A lysine on a strand near the N terminus stands out at this site on the DUF3006 domain-containing protein from Eubacteriales. Beside it lie a glutamate, a short loop and a largely hydrophobic strand from the other end of the chain. The binder is a nanobody, with residues numbered sequentially along each chain. All structures and binding outcomes here are computational estimates, and none has been measured.

Target: MEVIKDCQSHVVCFVDAKTGLLESKYKKQITRMVIPIGSEITIIRDETQTVIKRISESAFEVLSSLAAA

Starting nanobody: QVQLVESGGGSVQAGGSLRLSCAASGYTSSIRAMGWFRQAPGKEREGVAALNTRGHIKYYADSVKGRFTVSLDNAKNTVYLQMNSLKPEDTALYYCAATSRRSIAGLSVSDYDYWGQGTQVTVSA

Predicted starting complex, target first:
Amino acid sequence: MEVIKDCQSHVVCFVDAKTGLLESKYKKQITRMVIPIGSEITIIRDETQTVIKRISESAFEVLSSLAAA
Amino acid sequence: QVQLVESGGGSVQAGGSLRLSCAASGYTSSIRAMGWFRQAPGKEREGVAALNTRGHIKYYADSVKGRFTVSLDNAKNTVYLQMNSLKPEDTALYYCAATSRRSIAGLSVSDYDYWGQGTQVTVSA
């Protein structure tokens, strides 16, 4: 699995591009899901918003910005 | 040691396109990620687009979403930035960056170990 960081260089999740598996850990919670090609998930934490989109059988696209107050 | 050389900068009118290239040499097998940053006069250097060398994870700044595309030619150790629909606010010195650290680097300047000299992009109204 490969690491995804937000715009503040904090880890937000781990993904496997081949399977579409996404694992996110926040505090004591672990979330696991399979992201279909063409679908996206948004992870909102503290001061950042990170959109993670599965664009093919081999790639994810990441957009991260400061979250609205 | 890794050396990075950018090319493809220039002047264009708003709405135009440019393609930047960055060739890596030296210990290129150690590179885990490559990316593009930019710095306009009086501003801090900011991340534009980046990807890991496997090509699985691509990062884009919100300001370039849908207009810029980052890609990698592993055979040539060359990262590209296709810039479409250019705006005057895209005017900046564009830097190529690379890292050999195991954690995947996003768009933070502090995540990158190696830097090119920069190539100027100027977009006139």

The nanobody's CDR2 pairs backbone to backbone with target Phe60 and Val62, while its CDR3 reaches target Lys5 and Ser9. Each mutant is built on and compared with the reference, the best design so far. Substitutions always belong to the binder.

Gly55Asp + Ser103Ala changes a CDR2 glycine that grazes target Ser58 and Ala59 and a CDR3 serine that grazes target Lys5. The predicted effect is negative, and no reliable pose emerges. Such faint contacts explain little, though the loop may need glycine's flexibility.

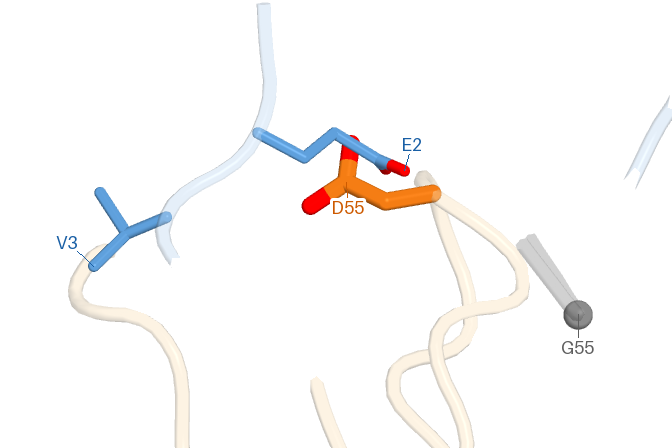
Gly55Asp overlaid on the earlier pose near target Glu2 and Val3, with the old residue gray, the new one orange and target residues blue. Only one of the repeated predictions is pictured each time, with dashes for its possible hydrogen bonds; the description keeps to bonds found in a majority of the models.

Ile57Met + Ile104Lys replaces the CDR2 isoleucine resting on target Glu2, Ile4 and Phe60 and a CDR3 isoleucine brushing target Val3 and Lys5. The pair is predicted to weaken binding. Its placement is uncertain; methionine may fit less snugly, or the new lysine may repel Lys5.

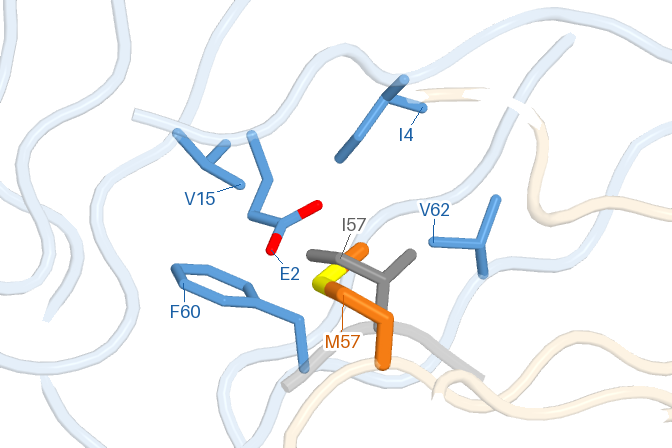
Ile57Met with target Glu2, Ile4, Phe60 and Val62.

In His56Phe + Asp111Asn, the original CDR2 histidine hydrogen-bonds to target Glu2, lies against Ala17 and pairs with the Phe60 backbone. The CDR3 aspartate forms a salt bridge with target Lys5 and a hydrogen bond with Ser9. The modelled interface deteriorates, leaving no dependable pose. Losing either histidine's donor or aspartate's charge could be responsible.

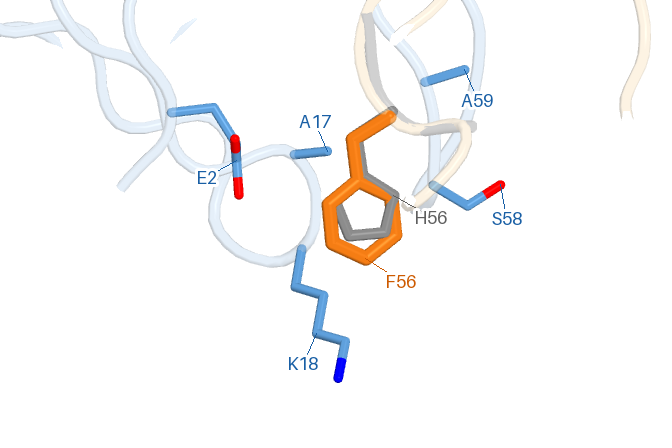
His56Phe with target Glu2 and Ala17.

Asn52Thr + His56Arg alters two CDR2 residues that hydrogen-bond to target Glu2. This is predicted to impair binding, and the complex cannot be placed with confidence. Arginine complements the glutamate's charge, so the trouble may lie in its length or in threonine's shorter reach.

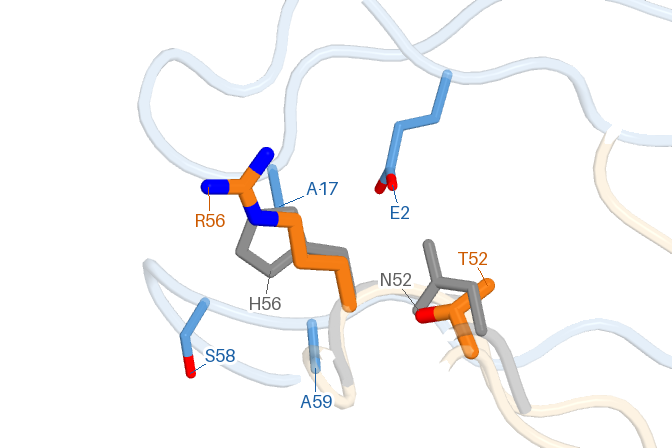
Asn52Thr + His56Arg with target Glu2 and Ala17.

Arg54Asn + Asp111Glu swaps a CDR2 arginine that only skims target Glu2 and lengthens the acid bonded to target Lys5 and Ser9. The modelled interface improves, and both substitutions enter the reference. Asn54 hydrogen-bonds to Glu2, whereas Glu111 makes only light contact in this model and binder Ile57 leaves target Phe60. The new hydrogen bond is a plausible cause, though neither change is tested alone.

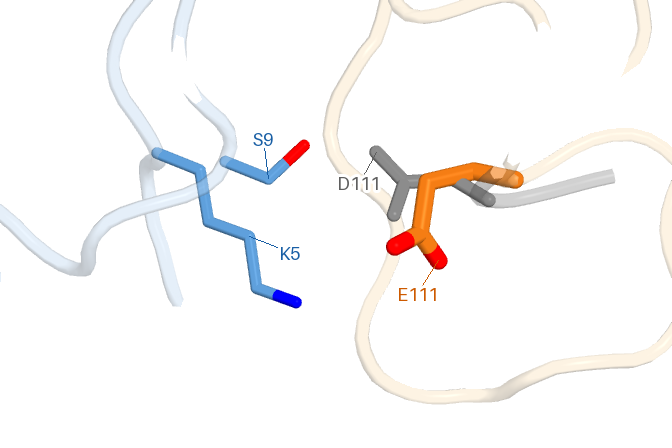
Asp111Glu with target Lys5 and Ser9.

Ile104Asp + Ser108Gly changes CDR3 residues that now sit at the fringes of target Lys5 and Ser9, respectively. The predicted effect is positive, and both are kept. Asp104 lies against target Val3 and forms a salt bridge with Lys5, while Gly108 stays peripheral. Binder Ser103 loses a hydrogen bond to Lys5, and binder Arg102 moves close to that like charge. The salt bridge or a more flexible loop may outweigh those costs.

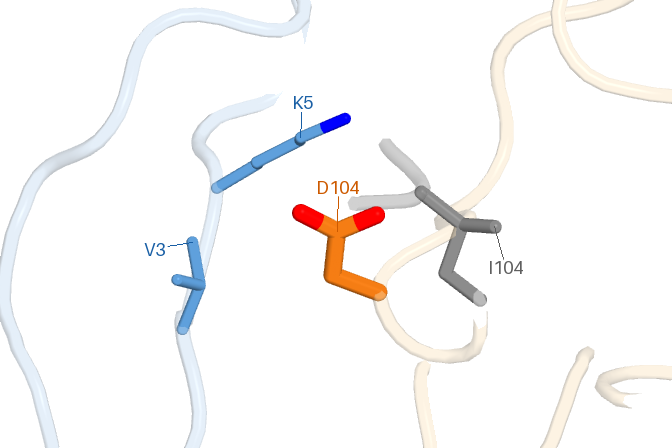
Ile104Asp with target Val3 and Lys5.

Asn52His + Glu111Arg replaces a hydrogen-bond partner of target Glu2 and the glutamate that, in this reference, bonds to target Lys5 and Ser9. The mutant is predicted to weaken binding. His52 retains the bond to Glu2, but Arg111 brings positive charge up to Lys5, and binder Tyr59 loses its bond to that lysine's backbone. Repulsion probably contributes, despite added backbone pairing with target Ser64.

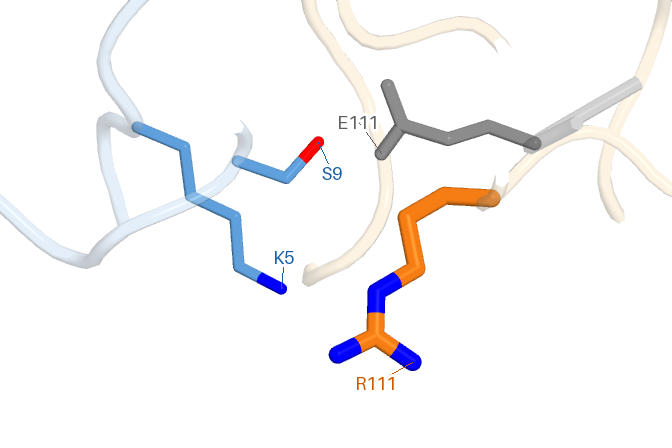
Glu111Arg with target Lys5 and Ser9.

Asp104Gly removes the side chain that contacts target Val3 and bridges to Lys5. On its own it is predicted to improve binding, and it joins the reference. Gly104 makes little contact, but binder Glu111 now rests against target Ser9 and Arg102 no longer crowds Lys5. The aspartate's salt bridge is thus dispensable in the model, and glycine may let the loop settle better.

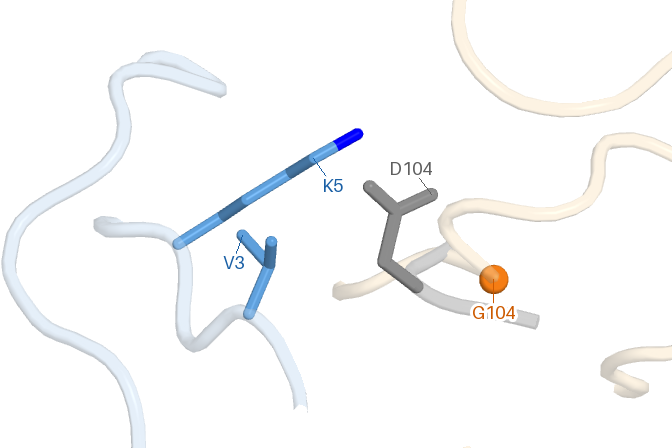
Asp104Gly with target Val3 and Lys5.

Lys58Leu alters a CDR2 residue whose backbone pairs with target Phe60 and Val62. Predicted binding is essentially unchanged, so the reference stands. Leucine keeps the pairing and binder Ile57 gains contact with target Ile4, suggesting that the main chain matters most at position 58.

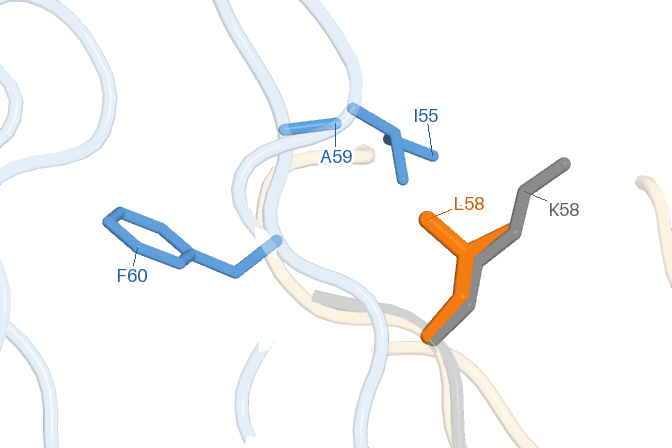
Lys58Leu with target Ile55, Ala59 and Phe60.

Ser110Thr adds a methyl group to a CDR3 residue at the edge of target Ser9. The predicted effect is neutral, and the serine stays. Thr110 remains marginal, and new backbone hydrogen bonds from binder Gly104 and Ala105 to target Lys5 bring no evident benefit.

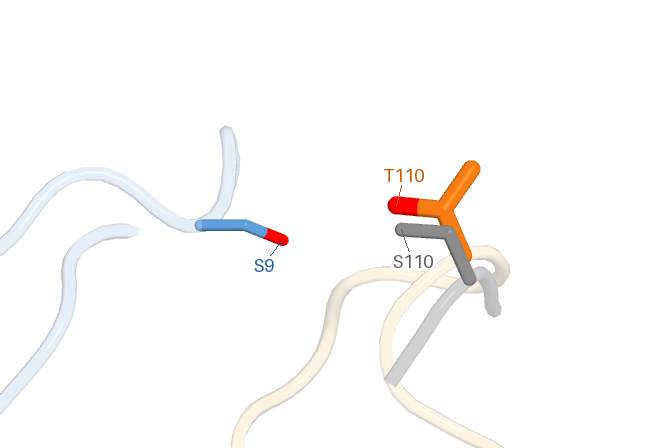
Ser110Thr beside target Ser9.

In Tyr59Lys + Gly108Thr, the outgoing CDR2 tyrosine covers target Val62 and hydrogen-bonds to the Lys5 backbone, while the glycine hardly reaches target Ser9. The modelled interface deteriorates sharply, with no trustworthy pose. A charge against valine or added bulk in CDR3 could each be at fault.

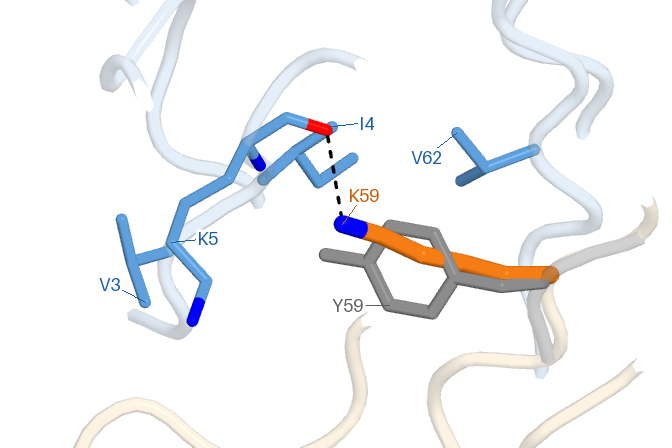
Tyr59Lys with target Ile4, Lys5 and Val62.

Gly104Ile + Ser110Asn restores the starting isoleucine and replaces a serine, at positions lightly touching target Lys5 and Ser9, respectively. The predicted effect is strongly negative. Ile104 still only grazes Lys5, and Asn110 has no consistent target contact. These contacts do not explain so large a loss, which may reflect loop shape.

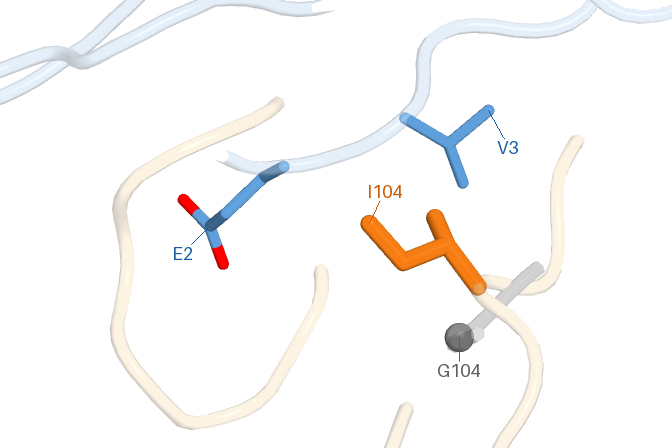
Gly104Ile near target Glu2 and Val3.

Tyr59Lys alone tests the tyrosine that meets target Val62 and the Lys5 backbone. It is predicted to impair binding severely and gives no credible pose. This substitution is therefore enough to account for the earlier loss alongside Gly108Thr, probably because it puts a positive charge on a hydrophobic patch close to Lys5.

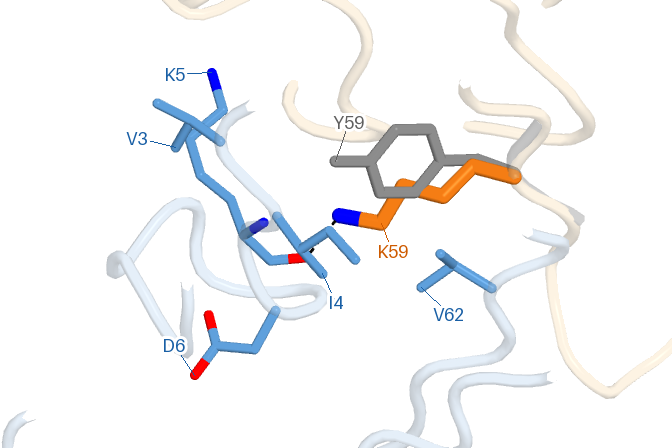
Tyr59Lys with target Ile4, Lys5 and Val62.

Asn52Phe + Gly108Thr enlarges residues that, in this reference, only brush target Glu2 and Ser9, respectively. The modelled interface deteriorates. Phe52 presses against Glu2, and Thr108 contacts Ser9 and hydrogen-bonds to the target Cys7 backbone. However, binder His56 loses its hold on Glu2 and Glu111 its salt bridge to Lys5, so the new contacts seem to displace more useful ones.

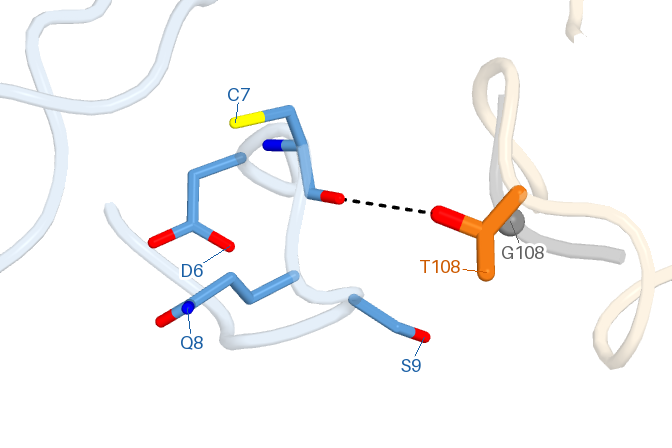
Gly108Thr with target Cys7 and Ser9.

Ile57Leu + Tyr59Lys changes the isoleucine lying against target Glu2 and the tyrosine on target Val62 and Lys5. The pair is predicted to weaken binding greatly, and its pose is unresolved. Because Lys59 does as much alone, little can be inferred about Leu57.

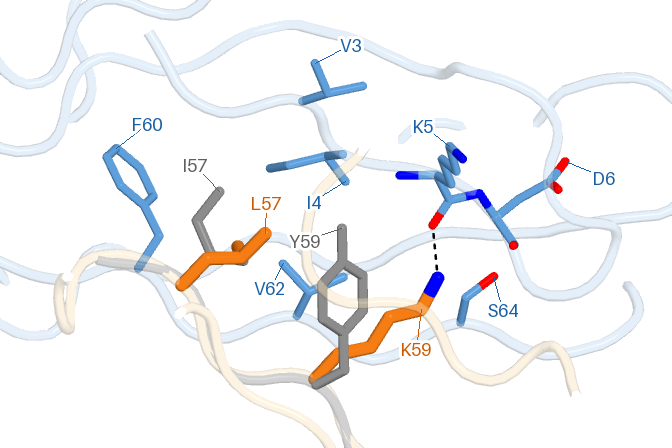
Ile57Leu + Tyr59Lys with target Ile4, Lys5, Phe60 and Val62.

Lys58Leu + Tyr59Leu changes the lysine paired with target Phe60 and Val62 and the tyrosine that covers Val62 and bonds to the Lys5 backbone. The mutant is predicted to strengthen binding and becomes the reference. Leu58 preserves the pairing, and Leu59 stays on Val62 without the hydrogen bond. Binder Ile57 shifts from target Glu2 to Ile4, while binder Asp62 and Ser103 gain contact with target Ser65 and Lys5, respectively. Since Lys58Leu alone is neutral, the gain probably comes from a compact hydrophobe at position 59, perhaps helped by its neighbor.

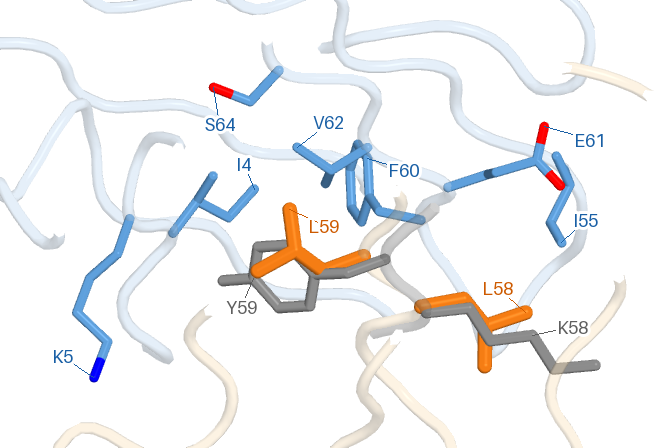
Lys58Leu + Tyr59Leu with target Ile4, Phe60 and Val62.

Ser103Thr + Leu107Tyr enlarges the CDR3 serine now hydrogen-bonded to target Lys5 and the leucine resting on target Cys7. The predicted effect is heavily negative, and no clear pose is found. Either position may lack room for the added bulk.

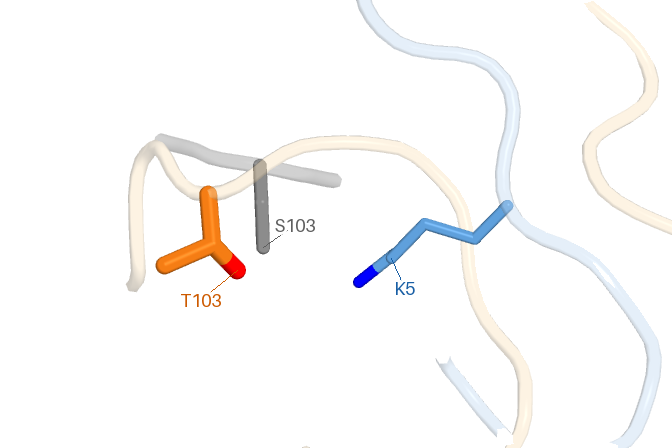
Ser103Thr overlaid on the earlier pose beside target Lys5.

Gly106Glu puts an acid on a CDR3 position that just reaches target Lys5. The modelled interface deteriorates markedly, and the nanobody's position becomes uncertain. Despite the complementary charge, the loop probably needs glycine's small size or backbone freedom here.

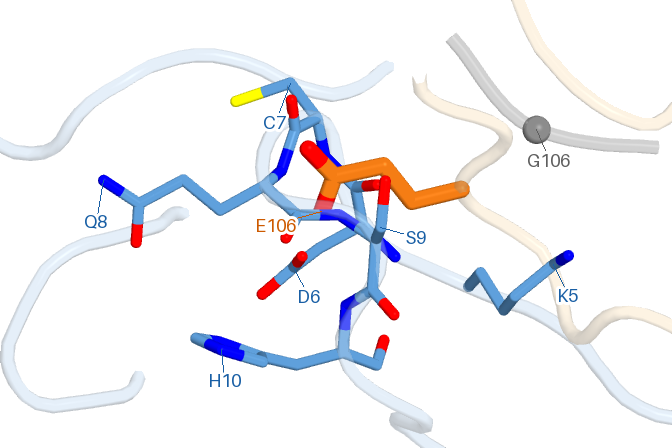
Gly106Glu overlaid on the earlier pose near target Lys5, Asp6 and Cys7.

The best design overall carries Arg54Asn + Lys58Leu + Tyr59Leu + Ile104Gly + Ser108Gly + Asp111Glu. Its interface is modelled with confidence, and it is predicted to bind far better than the starting nanobody.

Final nanobody: QVQLVESGGGSVQAGGSLRLSCAASGYTSSIRAMGWFRQAPGKEREGVAALNTNGHILLYADSVKGRFTVSLDNAKNTVYLQMNSLKPEDTALYYCAATSRRSGAGLGVSEYDYWGQGTQVTVSA

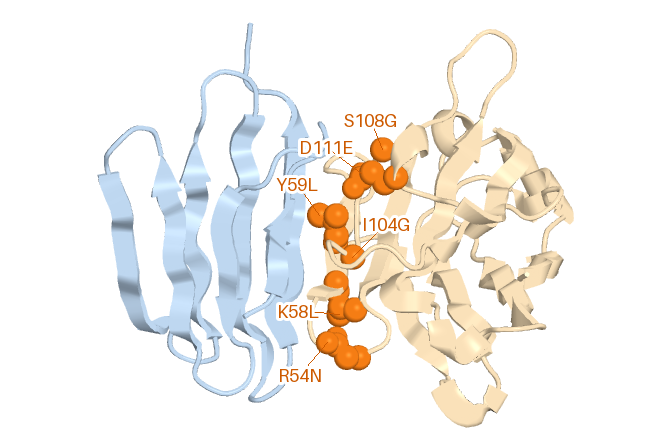
The whole final complex, with the target pale blue, the binder pale orange and side chains that differ from the start as orange spheres.

The predictions favor a binder that pairs its backbone with target Phe60, Val62 and Ser64, here through binder positions 56, 58, 60 and 62. Along that pairing they favor hydrophobic side chains, with binder Ile57 on target Ile4 and Leu59 on target Val62, while position 58 accepts lysine or leucine. Target Glu2 is best met by compact hydrogen-bond donors, as binder Asn52, Asn54 and His56 provide. Around target Lys5, Cys7 and Ser9, the preferred CDR3 has an acid at 111, serine at 103, leucine at 107 and glycine at 104, 106 and 108, although among these only 104 and 106 are tested singly.

The clearest things to avoid are lysine at 59 and glutamate at 106. The paired substitutions also caution against positive charge near target Lys5, phenylalanine beside target Glu2 and extra bulk in CDR3. Around this lysine, the models appear to favor a loop with room to settle over one that adds another salt bridge.